A tyrosine stands where a hydrophobic patch meets an arginine-rich rim on the antibiotic biosynthesis monooxygenase from Pseudomonas, the target of this 94-residue helical minibinder. All structures and binding effects here are computed and would need experimental confirmation.

Target: MIIPSAYCSTDADQPETPTHFALLIDIEVAPAQQPDIAERLGRYLEQLRELFHQAPGYLGAELRASEDGRHLLGCVHWRSREDWETTWDCGATRSELFSDSLLRLGARSIHFDSFLVAERLA

Starting binder: SEIIEKIESLSISTFEIGKKNKKNPGFYFKILILLDILIIDIENEEIDEETAEEFLKKIKEIIKEAEKNSDADELVSRLYQIYDSLEEIFEENQ

Predicted structure:
């Protein structure tokens, strides 16, 4: 089995686990808008970190911008799905509100997907 | 603009209150995103009395969700304070 290496380390060093929960946010943008949308999404992820940093299970987040300017990839990590569900009141409403704000800024599409991370490759 | 500055001030206070609520921080995060959407709509000149009422209604929906939690009295009180502050901002800037 080949595990994608798109997962990057978080700014919170957690003990390695065999699996953890990750929420992927894949955003299609125009190259001209990528920097502005990246800045806005980065601020949302920092607010999320500041609000959740003392909650058990939050592991961190990262944001990547594609070199061709057409994608932003956000990933938010929790120790387990249950820990994510415990903070769920930002999940379902957050996905709707994230989409609303990003589309108003010119994003072309937003897709959310969830993963159980099978392995952490060092 | 003056209305955007007032909404930004409300966002700052909401964020500071939310950081103190370790039990239900997601409700404050929802409010913060909603206030950011409002700023975007004002910058695009897409806000009027009807749409302002829609933002207030969305906060009421968040409050109704919060009322379902046990031991939520402080949370609900804080969310109503935010609702009242936004309502006042809209009324002062008509």
């Amino acid at each position: 089995m080949i595990i994608p290496s798109a997962y990057c380390s978080t700014d919170a060093d957690q003990p390695e686990t065999p699996t953890h929960f990750a929420l992927l946010i894949d955003i299609e943008v125009a190259p001209a808008q990528q920097p502005d949308i990246a800045e806005r999404l980065g601020r949302y992820l920092e607010q999320l970190r500041e609000l959740f940093h003392q909650a058990p299970g939050y592991l961190g987040a990262e944001l990547r911008a594609s070199e061709d300017g057409r994608h932003l990839l956000g990933c938010v990590h929790w120790r387990s799905r249950e820990d994510w569900e415990t903070t769920w009141d930002c999940g379902a409403t957050r996905s709707e509100l994230f989409s609303d704000s990003l589309l108003r800024l010119g994003a072309r599409s937003i897709h959310f997907d969830s993963f159980l991370v099978a392995e952490r490759l060092a | 603009s003056e209305i955007i500055e007032k909404i930004e001030s409300l966002s700052i206070s909401t964020f500071e209150i939310g950081k103190k609520n370790k039990k239900n921080p997601g409700f404050y995060f929802k409010i913060l995103i909603l206030l950011d959407i409002l700023i975007i709509d004002i910058e695009n000149e897409e806000i009027d009395e009807e749409t302002a009422e829609e933002f207030l209604k969305k906060i009421k929906e968040i409050i109704k969700e919060a009322e379902k939690n046990s031991d939520a009295d402080e949370l609900v009180s804080r969310l109503y304070q935010i609702y009242d502050s936004l309502e006042e901002i809209f009324e002062e800037n008509q």

The binder's second helix lays Phe29 and Ile33 on the patch around that tyrosine, target Tyr44. Each step edits binder residues in the current lead, the best design so far, and edits are carried forward only where stated.

Step 1 puts methionine in place of Pro25, which rests on target Leu51 and Phe52, with glutamine and alanine in place of noncontacting Glu87 and Phe90. After these edits, the binder shows a large loss in predicted affinity. Met25 also reaches target Ala55, but binder Lys22 loses its hydrogen bond to target Gln54.

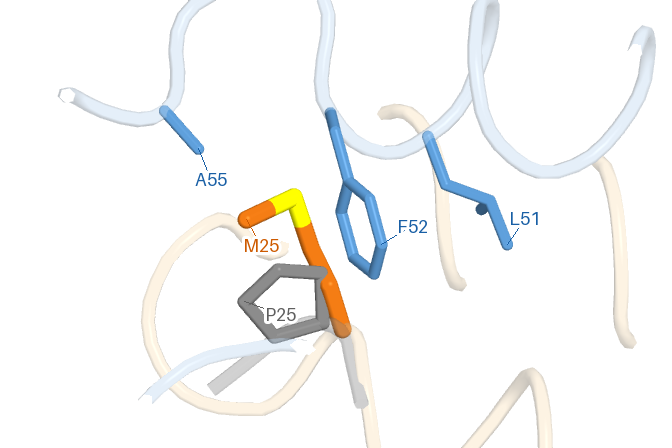
Methionine (new, orange) in place of Pro25 (old, gray), with target Leu51, Phe52 and Ala55 (blue). Dashes in these pictures mark polar contacts in a single prediction; some don't hold up in repeat predictions, and the text doesn't count them.

Consider step 2, again methionine in place of Pro25, now with glycine in place of Glu45, a loop residue off the interface. It greatly hurts predicted binding. Met25 keeps proline's partners, so proline's rigidity may be what is missed, although neither step isolates it.

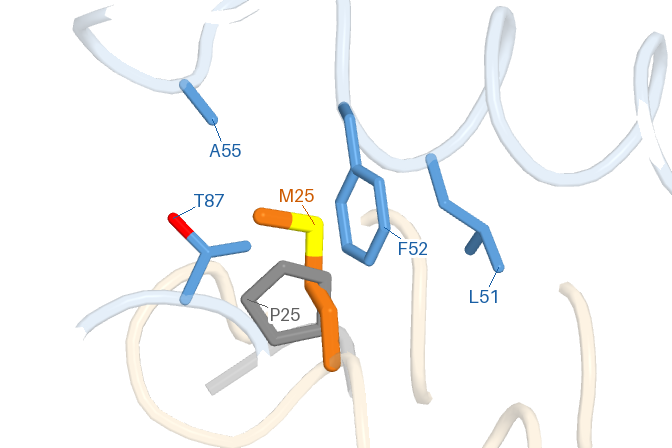
Methionine in place of Pro25, near target Leu51, Phe52, Ala55 and Thr87.

Step 3 puts valine in place of Asp36, which bonds with target Arg40 and Tyr44, glutamate in place of Gly26, which grazes target Phe52 and Cys90, and arginine in place of noncontacting Glu65. With these edits, binding is expected to be far poorer. No reliable pose emerges, so contacts cannot explain why.

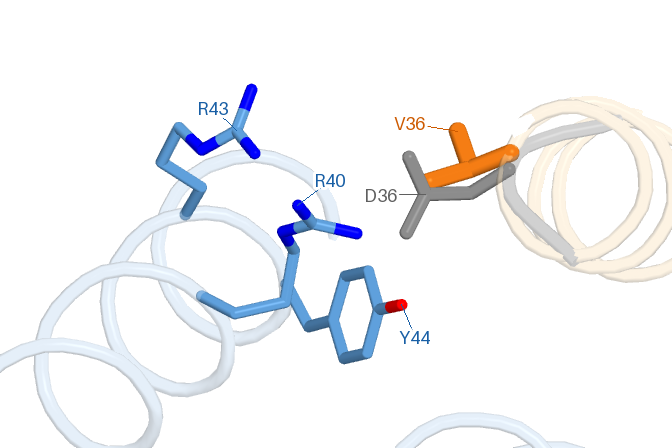
Valine in place of Asp36, overlaid on the earlier pose, with target Arg40, Arg43 and Tyr44.

Step 4 tries aspartate in place of Gly26 and leucine in place of both Glu65 and Asp41, the salt-bridge partner of target Arg104. This seems to diminish modelled affinity. Asp26 meets target Phe52, a poor match for a charge, while Leu41 cannot keep the bridge; either may contribute.

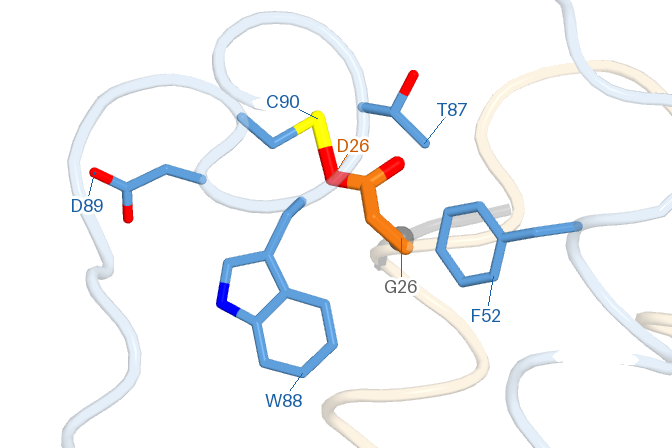
Aspartate in place of Gly26, with target Phe52, Trp88 and Cys90.

Step 5 puts glutamate in place of Phe29, nestled among target Tyr44, Leu48, Leu51 and Phe98, with serine and arginine in place of noncontacting Asn24 and Phe27. Afterward, computed affinity falls steeply. Arg27 pairs with target Asp89, but Glu29 retains only target Leu51, suggesting that this patch needs nonpolar bulk.

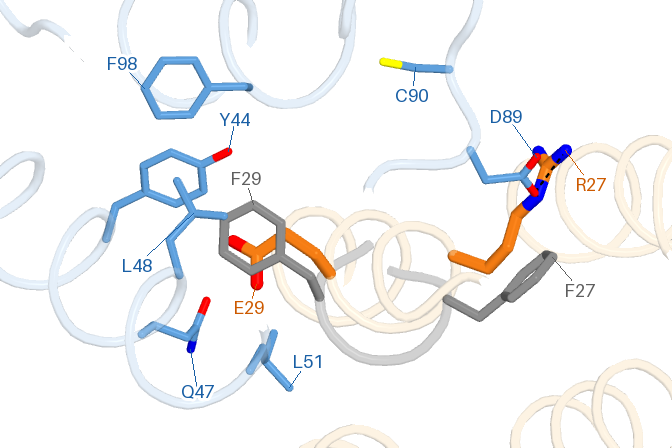
Glutamate and arginine in place of Phe29 and Phe27, with target Tyr44, Leu51, Asp89 and Phe98.

Take step 6: asparagine in place of Lys30, which touches target Cys90 and hydrogen-bonds to the backbone of target Asp89, and phenylalanine in place of noncontacting Val76. It helps predicted binding, and both edits enter the current lead. Asn30 lies against target Arg94 and Leu97, while Phe76 makes no lasting contact. The gain may be indirect, since binder Leu32 and Lys58 also join the interface.

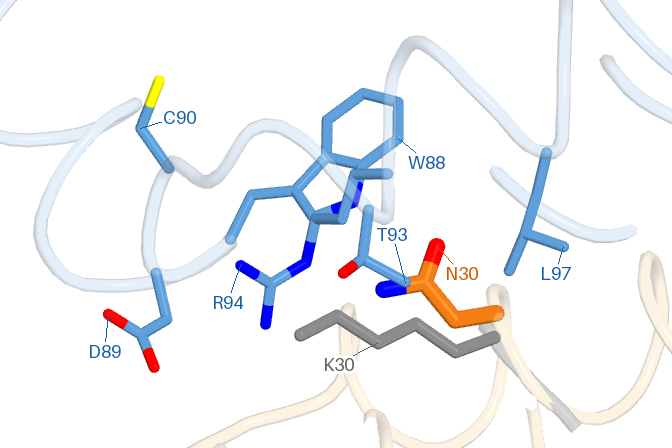
Asparagine in place of Lys30, with target Asp89, Cys90, Arg94 and Leu97.

Step 7 puts isoleucine, phenylalanine and aspartate in place of Gly18, Lys19 and Glu43. The lysine rests on target Glu50, while the glycine and glutamate skim target Leu51 and Arg40, respectively. With these edits, binding is predicted to be much poorer. The pose is too uncertain to supply a reason.

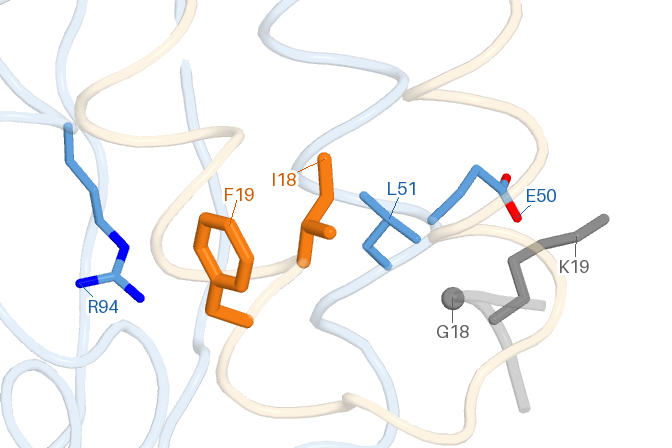
Isoleucine and phenylalanine in place of Gly18 and Lys19, overlaid on the earlier pose, with target Glu50 and Leu51.

Step 8 puts lysine in place of Leu32, against target Gln47; alanine in place of Lys58, salt-bridged to target Glu96; and arginine in place of Glu65, near target Thr93. This appears to diminish computed affinity sharply. Arg65 hydrogen-bonds to the backbone of target Cys90, apparently too little to offset fading contacts at binder positions 32 and 58.

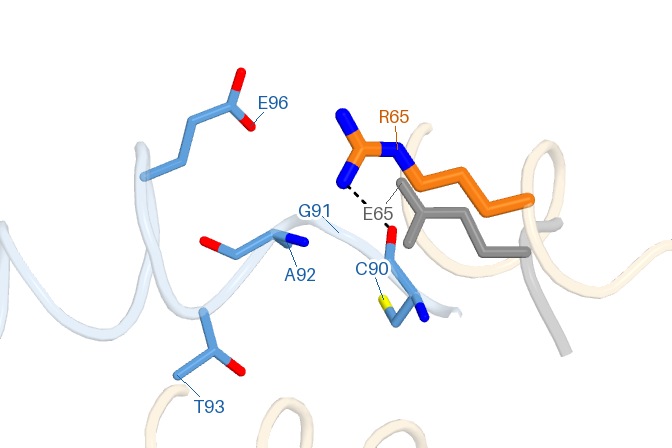
Arginine in place of Glu65, with target Cys90, Ala92 and Thr93.

Step 9 puts glutamine, glutamate and lysine in place of Glu46, Asp73 and Glu88, none in steady contact with the target. After these edits, the binder shows a gain in predicted affinity and becomes the current lead. Glu73, on the fourth helix, merely brushes target Cys90, so the edited residues' contacts explain little. Elsewhere, binder Phe29 gains target Phe52, and binder Asn30 hydrogen-bonds to the backbone of target Trp88.

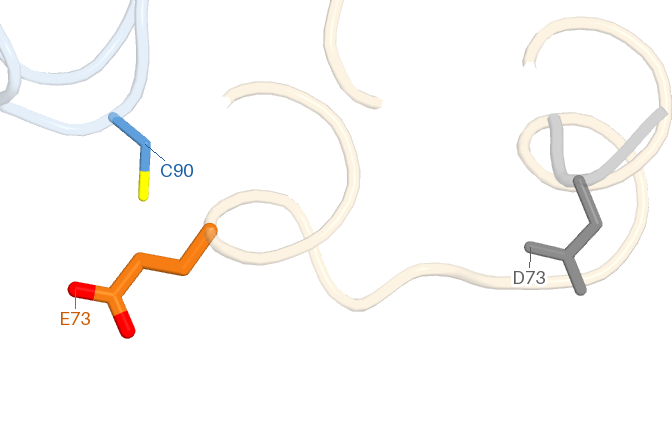
Glutamate in place of Asp73 near target Cys90, with the old binder overlaid on the new pose.

Turn to step 10: valine in place of Gly18, near target Leu51, with glycine and methionine in place of Ala72 and Glu73, both beside target Cys90. It badly hurts modelled binding. Val18 presses on target Leu51, the other two lose contact, and the pose shifts, parting binder Phe29 from target Tyr44 and Phe52. Bulk on the first helix may displace the binder.

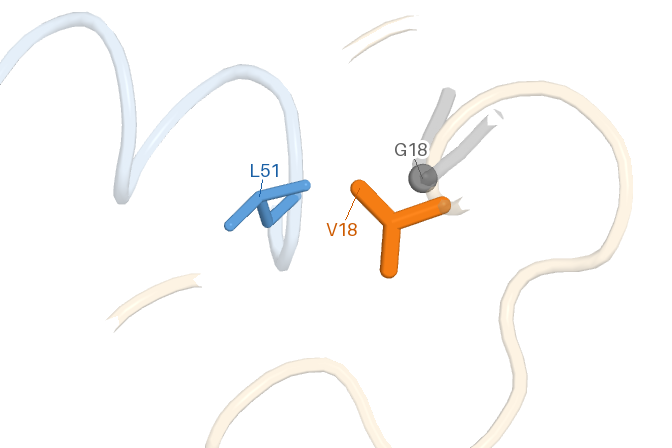
Valine in place of Gly18, with target Leu51.

Step 11 puts serine in place of Phe29, central to the hydrophobic contact, and leucine in place of Asp41, paired with target Arg104. If both are made, binding is expected to be far poorer. Ser29 scarcely reaches target Leu51 and the salt bridge disappears, probably weakening both ends of the helix.

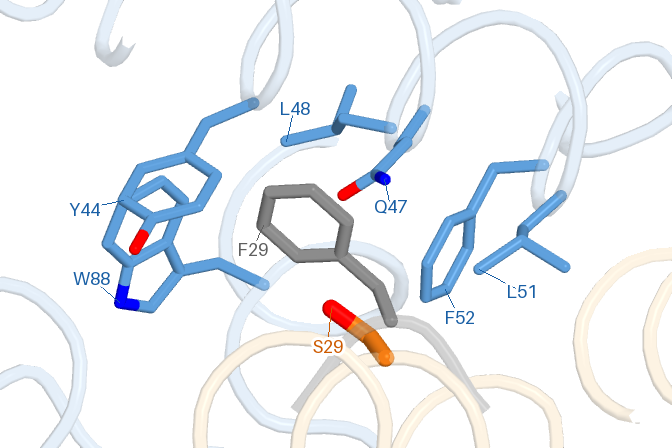
Serine in place of Phe29, with target Tyr44, Leu51, Phe52 and Trp88.

Step 12 puts asparagine in place of Ile33, against target Tyr44, Leu97 and Phe98, and methionine in place of Ile37, against target Leu97, Asp100, Ser101 and Arg104. This seems to diminish predicted affinity greatly. Asn33 hydrogen-bonds to target Arg40 but leaves target Phe98, and Met37 leaves target Leu97. The polar bond probably cannot repay the lost hydrophobic packing.

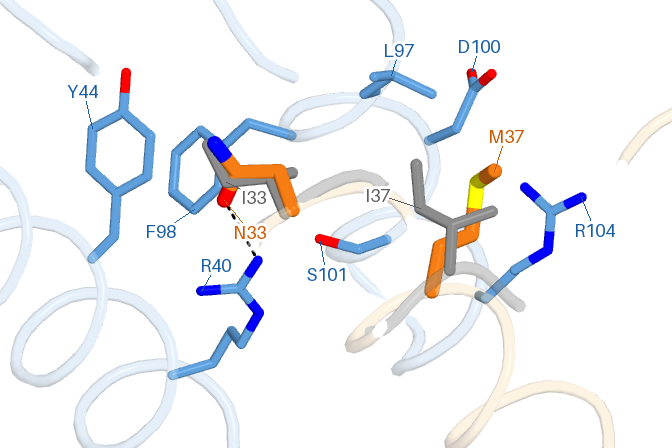
Asparagine and methionine in place of Ile33 and Ile37, with target Arg40, Tyr44, Leu97 and Phe98.

Step 13 puts glutamine in place of Gly26, hydrogen-bonded backbone to backbone with target Thr87; histidine in place of Tyr83, against target Glu96, Leu97 and Asp100; and lysine in place of noncontacting Glu91. Afterward, the binder shows a loss in computed affinity. Gln26 touches target Thr87 and Cys90 without the backbone bond, and His83 disengages; either could be responsible.

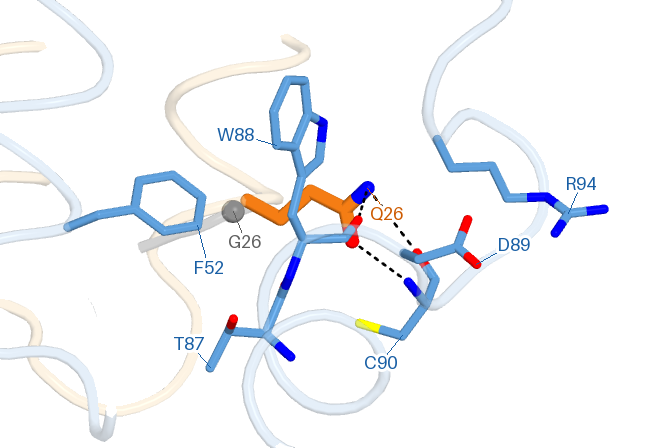
Glutamine in place of Gly26, with target Thr87, Trp88 and Cys90.

Consider step 14: glycine in place of Pro25, on target Leu51 and Phe52; glutamine in place of Asn30, bonded to target Trp88; and lysine in place of Phe90, now against target Arg104. It hurts predicted binding. Gly25 and Gln30 make only glancing contacts and Lys90 none that persists, suggesting a looser fit.

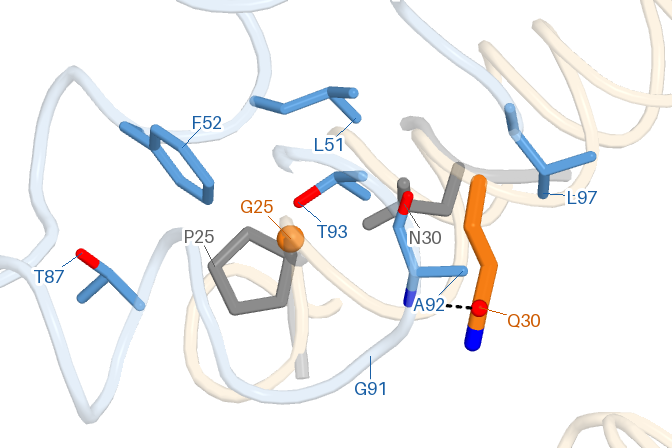
Glycine and glutamine in place of Pro25 and Asn30, with target Leu51, Phe52 and Leu97.

Step 15 puts serine and arginine in place of Gly18 and Lys22, which graze target Leu51 and Gln54 respectively, and glutamate in place of Tyr80, which engages target Asp89 and Arg94. With these edits, modelled binding is much poorer. Arg22 bonds to the backbone of target Glu50, but Glu80 loses tyrosine's contacts, perhaps because it is shorter and repelled by target Asp89.

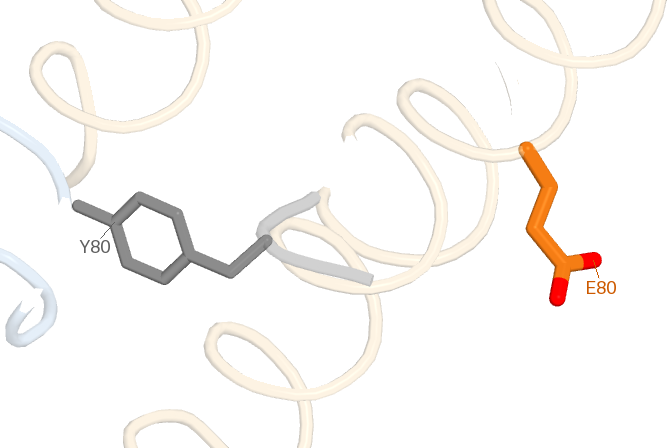
Glutamate in place of Tyr80, with the old binder overlaid on the new pose and no target residue near enough to draw.

Step 16 puts alanine in place of noncontacting Ile39 and valine in place of Ala72, against target Cys90. This seems to leave predicted affinity about intact, and the current lead stands. Val72 only brushes target Cys90, suggesting some tolerance at this edge.

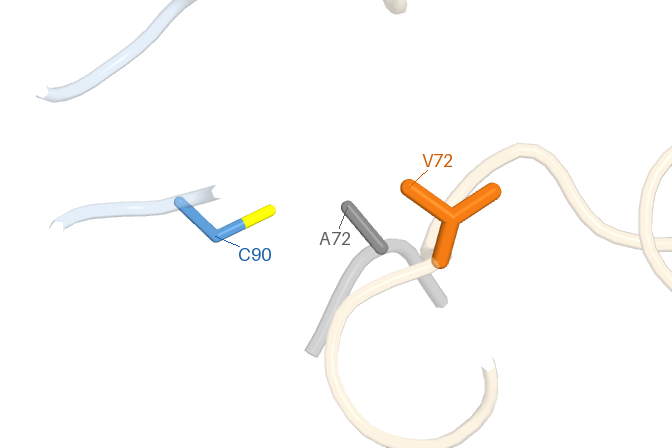
Valine in place of Ala72, with target Cys90.

Step 17 puts alanine in place of Gly26, the backbone partner of target Thr87, and isoleucine in place of Glu73, near target Cys90. After these edits, the binder shows a loss in predicted affinity. Ala26 meets target Trp88, but the hydrogen bonds from binder positions 26 and 30 to the target backbone vanish. Even a methyl group may crowd this close approach.

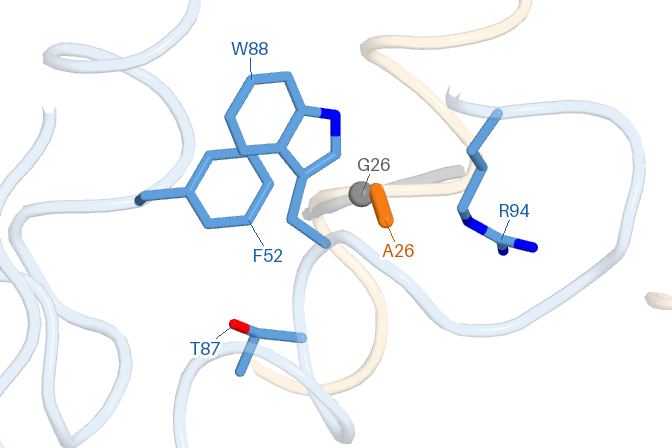
Alanine in place of Gly26, with target Phe52, Thr87 and Trp88.

The best design overall comes from step 9 and is predicted to bind better than the start. It carries asparagine in place of Lys30, glutamine in place of Glu46, glutamate in place of Asp73, phenylalanine in place of Val76 and lysine in place of Glu88.

Final binder: SEIIEKIESLSISTFEIGKKNKKNPGFYFNILILLDILIIDIENEQIDEETAEEFLKKIKEIIKEAEKNSDAEELFSRLYQIYDSLEKIFEENQ

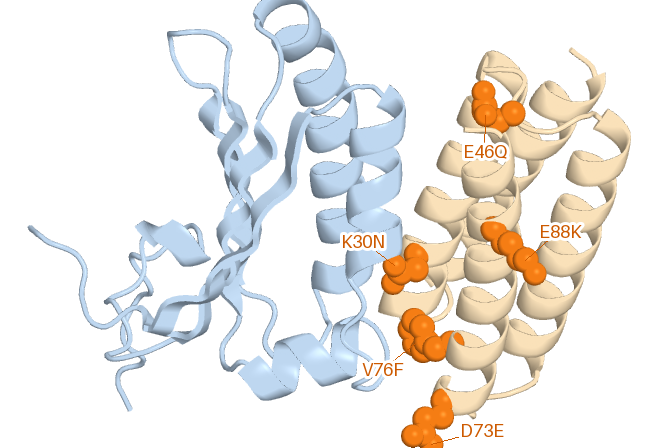
The final complex, with the target pale blue, the binder pale orange and side chains that differ from the start as orange spheres.

The predictions favor a binder whose second helix offers rigid Pro25, aromatic Phe29 and branched, nonpolar Ile33 and Ile37 to the target surface formed by Tyr44, Leu51, Phe52, Leu97 and Phe98. Acidic binder residues at 36 and 41 complement target Arg40, Arg43 and Arg104, while binder Gly26 and Asn30 hydrogen-bond to the target backbone. On the binder's fourth helix, aromatic Phe76, Tyr80 and Tyr83 extend the interface over the target stretch from Trp88 to Asp100.

The predictions disfavor side chains at binder glycines 18 and 26, polar residues at 29 and 33, and removal of the acids or tyrosines that meet the target. Because every step combines edits, these preferences for individual positions remain inferences.